# Fitting a minibinder to a toxin's β-sheet and loops

The target is a toxin, and the surface our binder covers consists of β-strands bordered by loops and a short helical segment. Leucines, valines and a tyrosine offer nonpolar packing, while acidic side chains and arginines give the site a mixed charge. The binder is a helical protein of 90 residues that meets this surface mainly with its fourth helix.

Toxin sequence: MSDEPQWRWEYDPDAAHVIGGLPDHVTAEVERLAGELVALAEASVDITDIGEGPKRGASGGVRRLPLLTEGWFYALPLPRLRLVAIVRVIPPFAHL

Starting binder: GLRRMFREVLDAIRADPLGGPETVAQVEALLDLLEAAGPSLATLRRYRRIARRRVEAARRLAERRGGDPEEEAALFREVAIVLDALMRRQ

In silico complex, binder last:
Amino acid sequence: MSDEPQWRWEYDPDAAHVIGGLPDHVTAEVERLAGELVALAEASVDITDIGEGPKRGASGGVRRLPLLTEGWFYALPLPRLRLVAIVRVIPPFAHL
Amino acid sequence: GLRRMFREVLDAIRADPLGGPETVAQVEALLDLLEAAGPSLATLRRYRRIARRRVEAARRLAERRGGDPEEEAALFREVAIVLDALMRRQ
């Protein structure tokens, strides 16, 4: 087993702020995709440039990723902490 | 120890800042004040609160200007998360 901390994900600042009031199937998919990001990072894939990033930036920063057909979620990979912070979820029917 | 970890984290953020020039300058000024004040638990809590306020301010400004709130707030959010992690190691 490695001495390095395992990658993990968490909602930031917390689940209530990020996914409060969303349907269970939306949050289940966010959590599945967050787990996939963690799995990629554990396999040494660079997740700091996955999805859509800052228009003026290089790799790094917050990443916008598709969620279901018409939704999105925002992930902030922090490799120094081996952490993927999930910071916003836009469900497929964003005005709901 | 904690002091070394704190310095290493601050140096890493300064070496690879994300965001525009004004945001980077604000974060650098915050980190300079934090480094001068030292890494006590009270100081870490205070500057985490400041960073969290700056996250919301950046999000609101971006919304007014038609920008992406999460992109504009990301650097302050990283600072807040790093400060949380340092506090957990106490």

All structures and binding effects described here are computed predictions rather than experimental measurements. Each round mutates the parent sequence, meaning the best binder so far. Residues belong to the binder unless marked as the toxin's.

## Helix 4 and its neighbours

Round 1 makes I81→Y in helix 4, where the isoleucine rests against toxin D12 and L78. Should the binder carry this mutation, its predicted affinity will fall sharply. No reliable bound arrangement emerges, so there are no new contacts to read. Tyrosine is probably too bulky for the space.

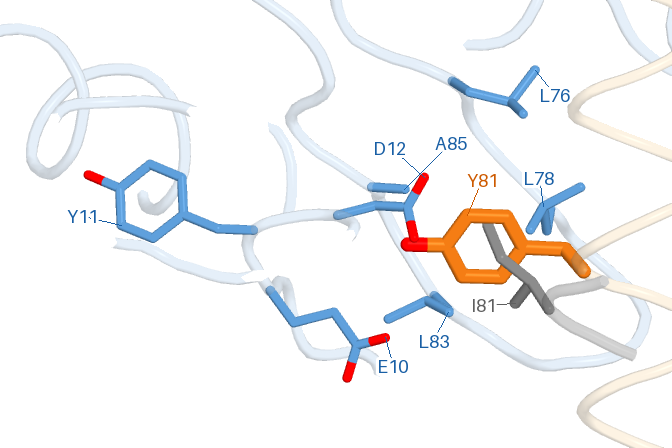
I81→Y, with the old side chain gray, the new one orange and toxin residues, including D12, L76 and L78, blue. The close-ups each come from a single predicted structure, whose polar contacts are dashed; the discussion ignores those that don't recur across predictions.

Round 2 makes E71→V + E72→F in helix 4. E71 lies against toxin P54 and hydrogen-bonds to the backbone of toxin K55, while E72 has no lasting contact. The expected effect on affinity is strongly detrimental. Valine cannot make that side-chain hydrogen bond, which may matter, although either mutation could be responsible.

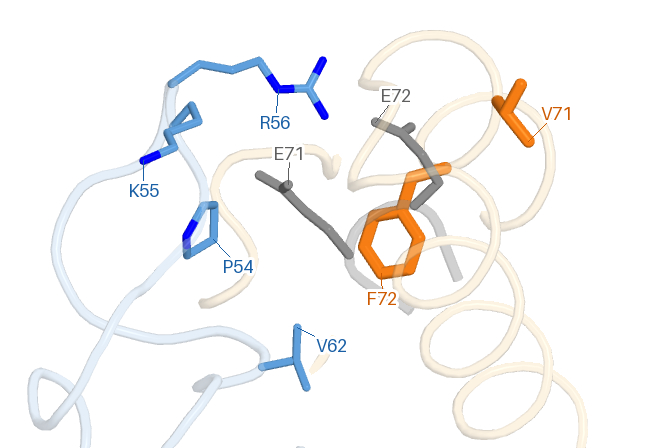
E71→V + E72→F, overlaid on the earlier pose, near toxin P54, K55 and V62.

Round 3 makes R52→K + D68→Y. R52, in helix 3, forms a salt bridge with toxin D12, and the loop residue D68 hydrogen-bonds to toxin Y74. This pair greatly lowers predicted affinity, leaving the binder's placement uncertain. Lysine keeps the charge but lacks arginine's forked tip, and tyrosine is much larger than aspartate, so both contacts may suffer.

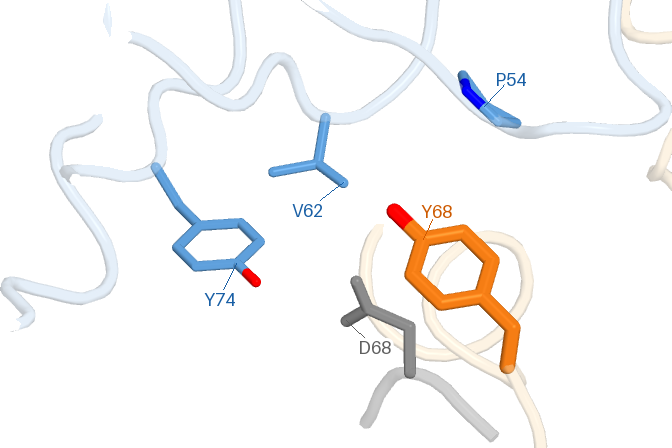
D68→Y, overlaid on the earlier pose, near toxin P54, V62 and Y74.

Round 4 makes V82→F + R88→Y in helix 4. V82 grazes toxin L81, and binder R88 pairs with toxin E10 while sitting near the positive toxin R8. The binder bearing both is predicted to underperform the parent sequence badly. Losing the salt bridge or crowding the leucine could outweigh any relief from repulsion.

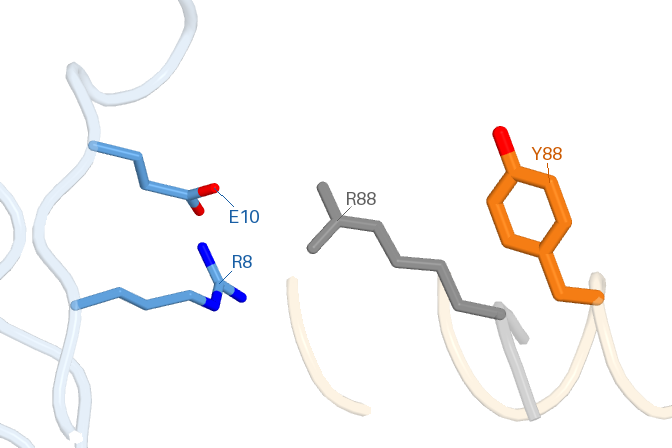
Binder R88→Y, overlaid on the earlier pose, beside toxin R8 and E10.

Round 5 makes A12→D + R52→Y. A12, in helix 1, brushes toxin R80, and R52 pairs with toxin D12. Modelled binding comes out far weaker than for the parent sequence. Tyrosine cannot replace that salt bridge, a plausible cause, though the new aspartate may contribute.

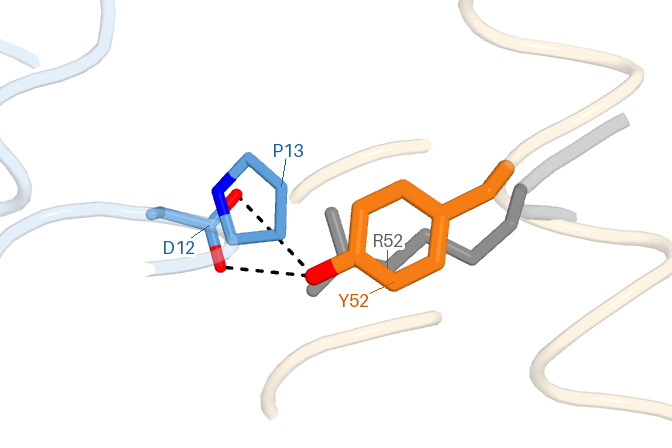
R52→Y beside toxin D12 and P13.

Round 6 makes D68→I + I81→Y, altering the hydrogen bond to toxin Y74 and the packing against toxin D12 and L78. Against the toxin, this makes for a much worse predicted binder. I81→Y was already damaging alone, so we learn little about D68→I.

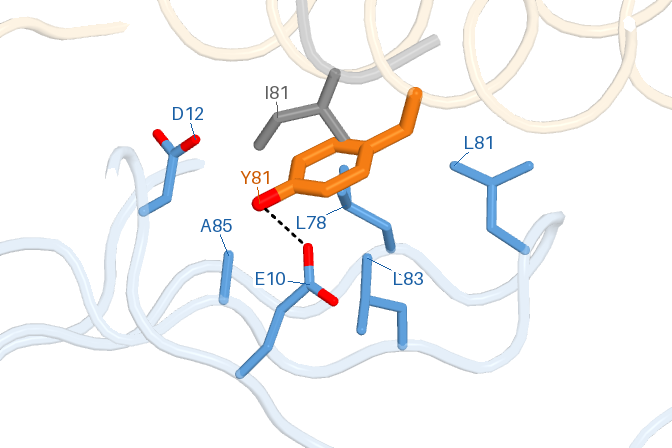
I81→Y among toxin D12, L78, L81 and L83.

## Around the toxin's E10 and D12

Round 7 makes E63→V + D84→K, still on the starting binder. E63, in helix 3, has no lasting contact, while D84, in helix 4, sits near the similarly negative toxin D12. With both mutations, predicted affinity rises, and this becomes the parent sequence. K84 forms a salt bridge with toxin E10, and R52 gains packing against toxin P13. Turning repulsion into attraction is the likely explanation, although D84→K is not tested alone.

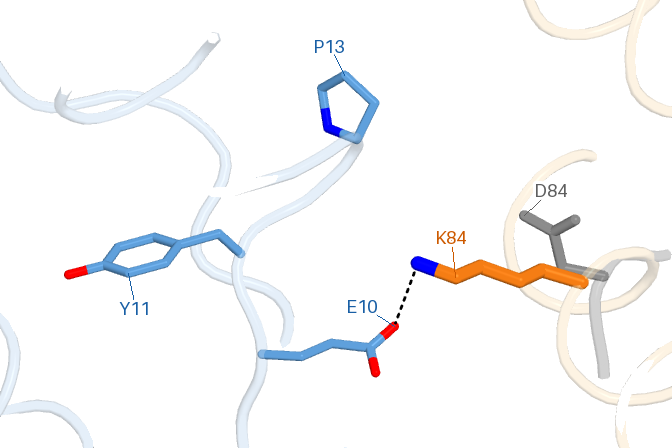
D84→K near toxin E10, Y11 and P13.

Round 8 makes R77→A + I81→S in helix 4. R77 holds toxin D12 through a salt bridge and a hydrogen bond to its backbone, and lies against toxin L76 and V87. I81 touches toxin D12 and L78. The computed effect on affinity is severely detrimental. The short replacements probably leave the nonpolar patch uncovered, besides removing a charge pair.

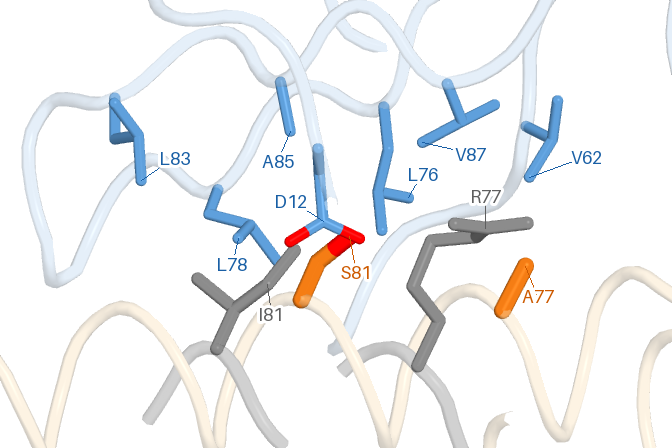
R77→A + I81→S facing toxin D12, L76, L78 and V87.

Round 9 makes E78→K + R88→H in helix 4. E78 hydrogen-bonds to toxin S59 and touches toxin L78, while binder R88 pairs with toxin E10 near toxin R8. These mutations leave predicted affinity about unchanged and are not kept. K78 retains only the leucine contact, H88 has no steady partner, and D68 loses its hydrogen bond. Meanwhile A12 settles against toxin R80 and E70 forms a salt bridge with toxin R88, so gains may offset losses.

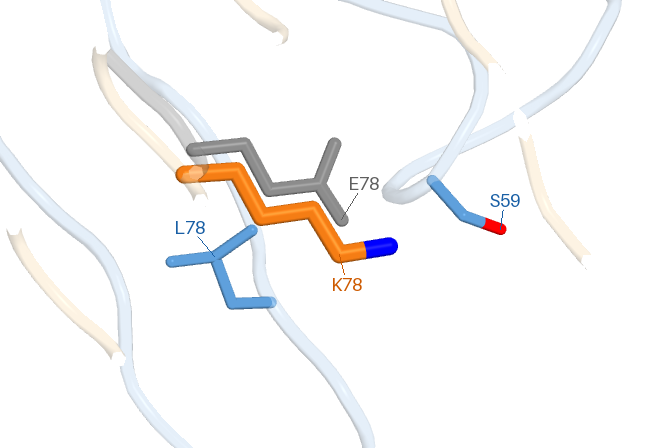
E78→K beside toxin S59 and L78.

## The loop and the start of helix 4

Round 10 makes G67→R at a loop position with no lasting toxin contact. Predicted binding comes out stronger than for the parent sequence, and the mutation is carried forward. R67 has no steady partner either, but E70 gains a salt bridge with toxin R88 and E71 now touches toxin V62. Replacing flexible glycine may steady the entry to helix 4.

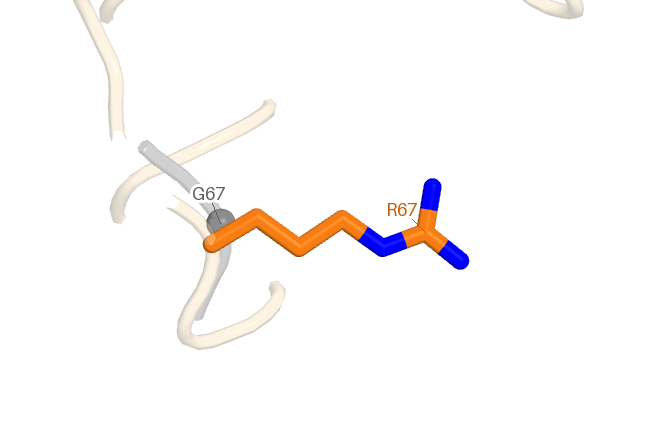
G67→R, with no toxin residue close enough to draw.

Round 11 makes E70→D + K84→E. E70 lies against toxin Y74 and pairs with toxin R88, while K84 now bridges toxin E10 and D12. The result is a far worse binder in the prediction. Glutamate at 84 presumably restores the acidic repulsion, and the shorter aspartate at 70 may fall short of its partners.

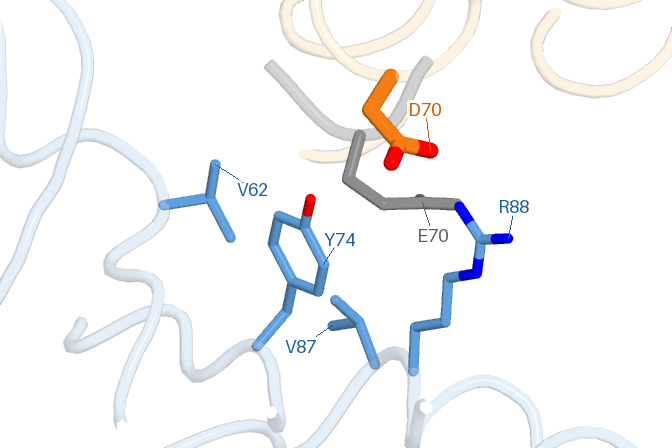
E70→D, overlaid on the earlier pose, near toxin Y74, V87 and R88.

Round 12 makes R4→K + D68→A. R4, in helix 1, is near the positive toxin R80, and D68 both touches and hydrogen-bonds to toxin Y74. Should the binder carry these, its affinity is expected to fall. Neither new residue keeps a steady contact, E71 leaves toxin V62, and R77 loses its hydrogen bond to the backbone of toxin D12. D68 may help seat helix 4, though R4→K could share the blame.

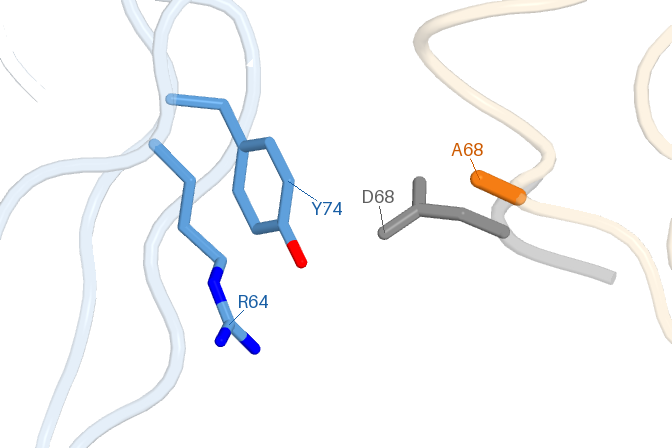
D68→A near toxin R64 and Y74.

Round 13 makes E70→A alone, trimming the side chain that meets toxin Y74 and R88. The predicted effect on affinity is strongly detrimental, with no dependable bound structure. Alanine offers neither reach nor charge, suggesting that this glutamate is an anchor.

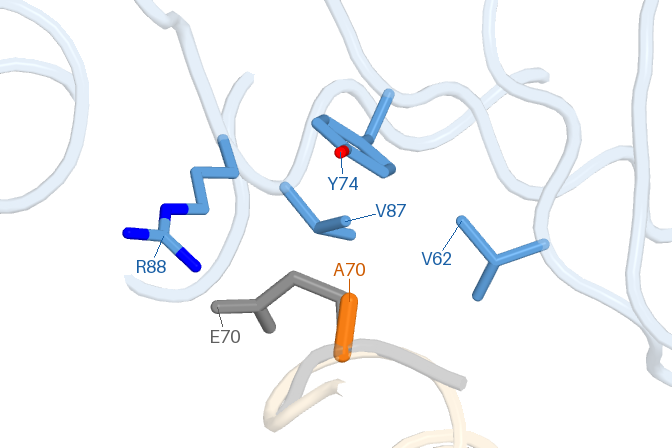
E70→A near toxin V62, Y74 and R88.

Round 14 makes D68→M, replacing the loop's hydrogen-bond partner for toxin Y74. This greatly lowers computed affinity. Variants containing tyrosine, isoleucine or alanine here also lose ground, so the position seems to prefer a short, polar side chain.

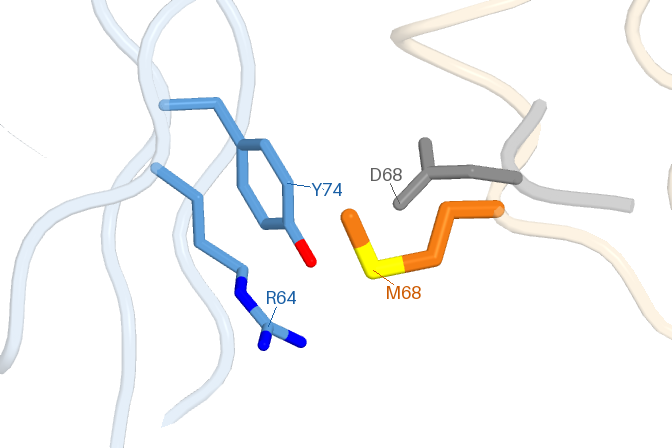
D68→M near toxin R64 and Y74.

## The middle of helix 4 and the other helices

Round 15 makes R77→P, replacing the arginine that pairs with toxin D12 and covers toxin L76 and V87. The binder bearing it is predicted to underperform the parent sequence by a wide margin. Proline lacks arginine's charge and length and tends to break helices, so lost contacts and distortion are both plausible causes.

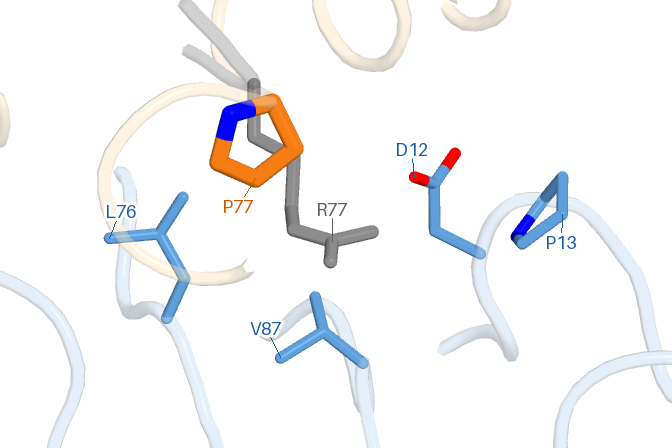
R77→P facing toxin D12, P13, L76 and V87.

Round 16 makes I81→W + V82→W, where I81 meets toxin D12 and L78 and V82 lightly touches toxin L81. Modelled binding comes out far weaker than for the parent sequence. As with the earlier aromatic replacements here, large rings probably keep the helix from seating.

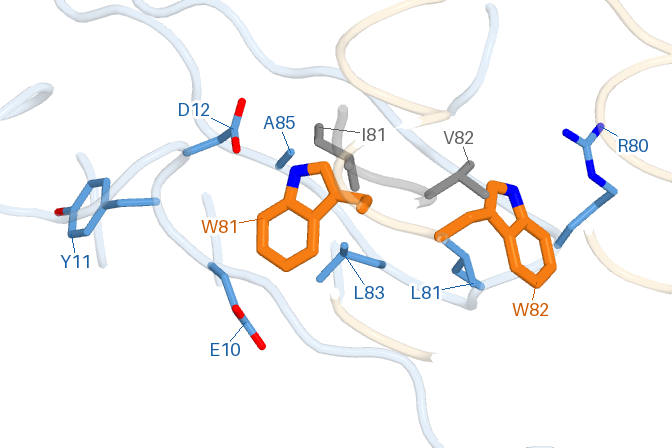
I81→W + V82→W near toxin D12, R80, L81 and L83.

Round 17 makes R7→E + A29→D, in helices 1 and 2 respectively, where neither original residue has a lasting toxin contact. This makes for a much better predicted binder, and both mutations are kept. The new residues have no steady contacts either. However, E28 in helix 2 gains a salt bridge and a backbone hydrogen bond with toxin R80, and L31 rests against that arginine. The added negative charge may draw this side of the binder toward it, but the contacts do not reveal which mutation matters.

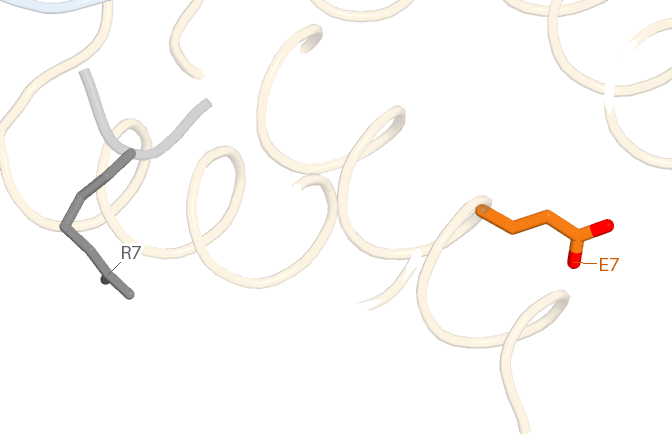
R7→E, with the old binder overlaid on the new pose and no toxin residue close enough to draw.

## The whole interface

The best design carries R7→E + A29→D + E63→V + G67→R + D84→K. It has a confidently modelled interface and is predicted to bind far better than the starting binder.

Final binder: GLRRMFEEVLDAIRADPLGGPETVAQVEDLLDLLEAAGPSLATLRRYRRIARRRVEAARRLAVRRGRDPEEEAALFREVAIVLKALMRRQ

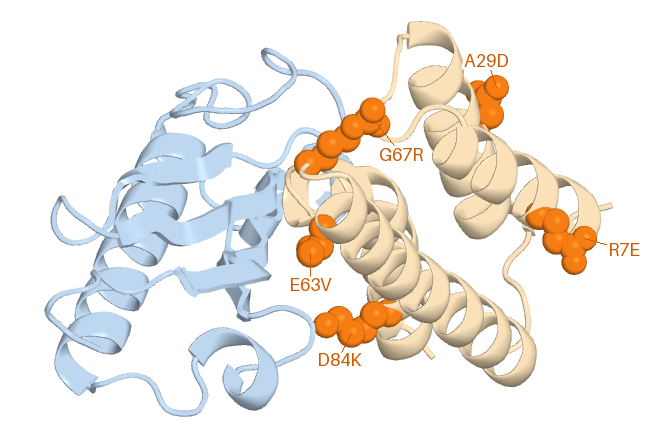
The final complex, with the toxin pale blue, the binder pale orange and side chains that differ from the start as orange spheres.

The predictions favor an unbroken helix 4 with moderately sized nonpolar side chains: I81 against toxin L78, and V82 and A85 against toxin L81. Around them, they favor complementary charges. R52, R77 and K84 meet the toxin's acidic E10 and D12 patch, while E70 reaches toxin Y74 and R88, supported by the short, polar D68. On helix 2, the acidic E28, D32 and E35 gather around toxin R80.

The predictions argue against large aromatics at 81, proline at 77, an acid at 84, a shortened side chain at 70 and nonpolar replacements at 68, though some of this evidence comes from paired mutations. They also favor attention to positions outside the contact surface, where changes in loop flexibility or charge may help other residues engage the toxin.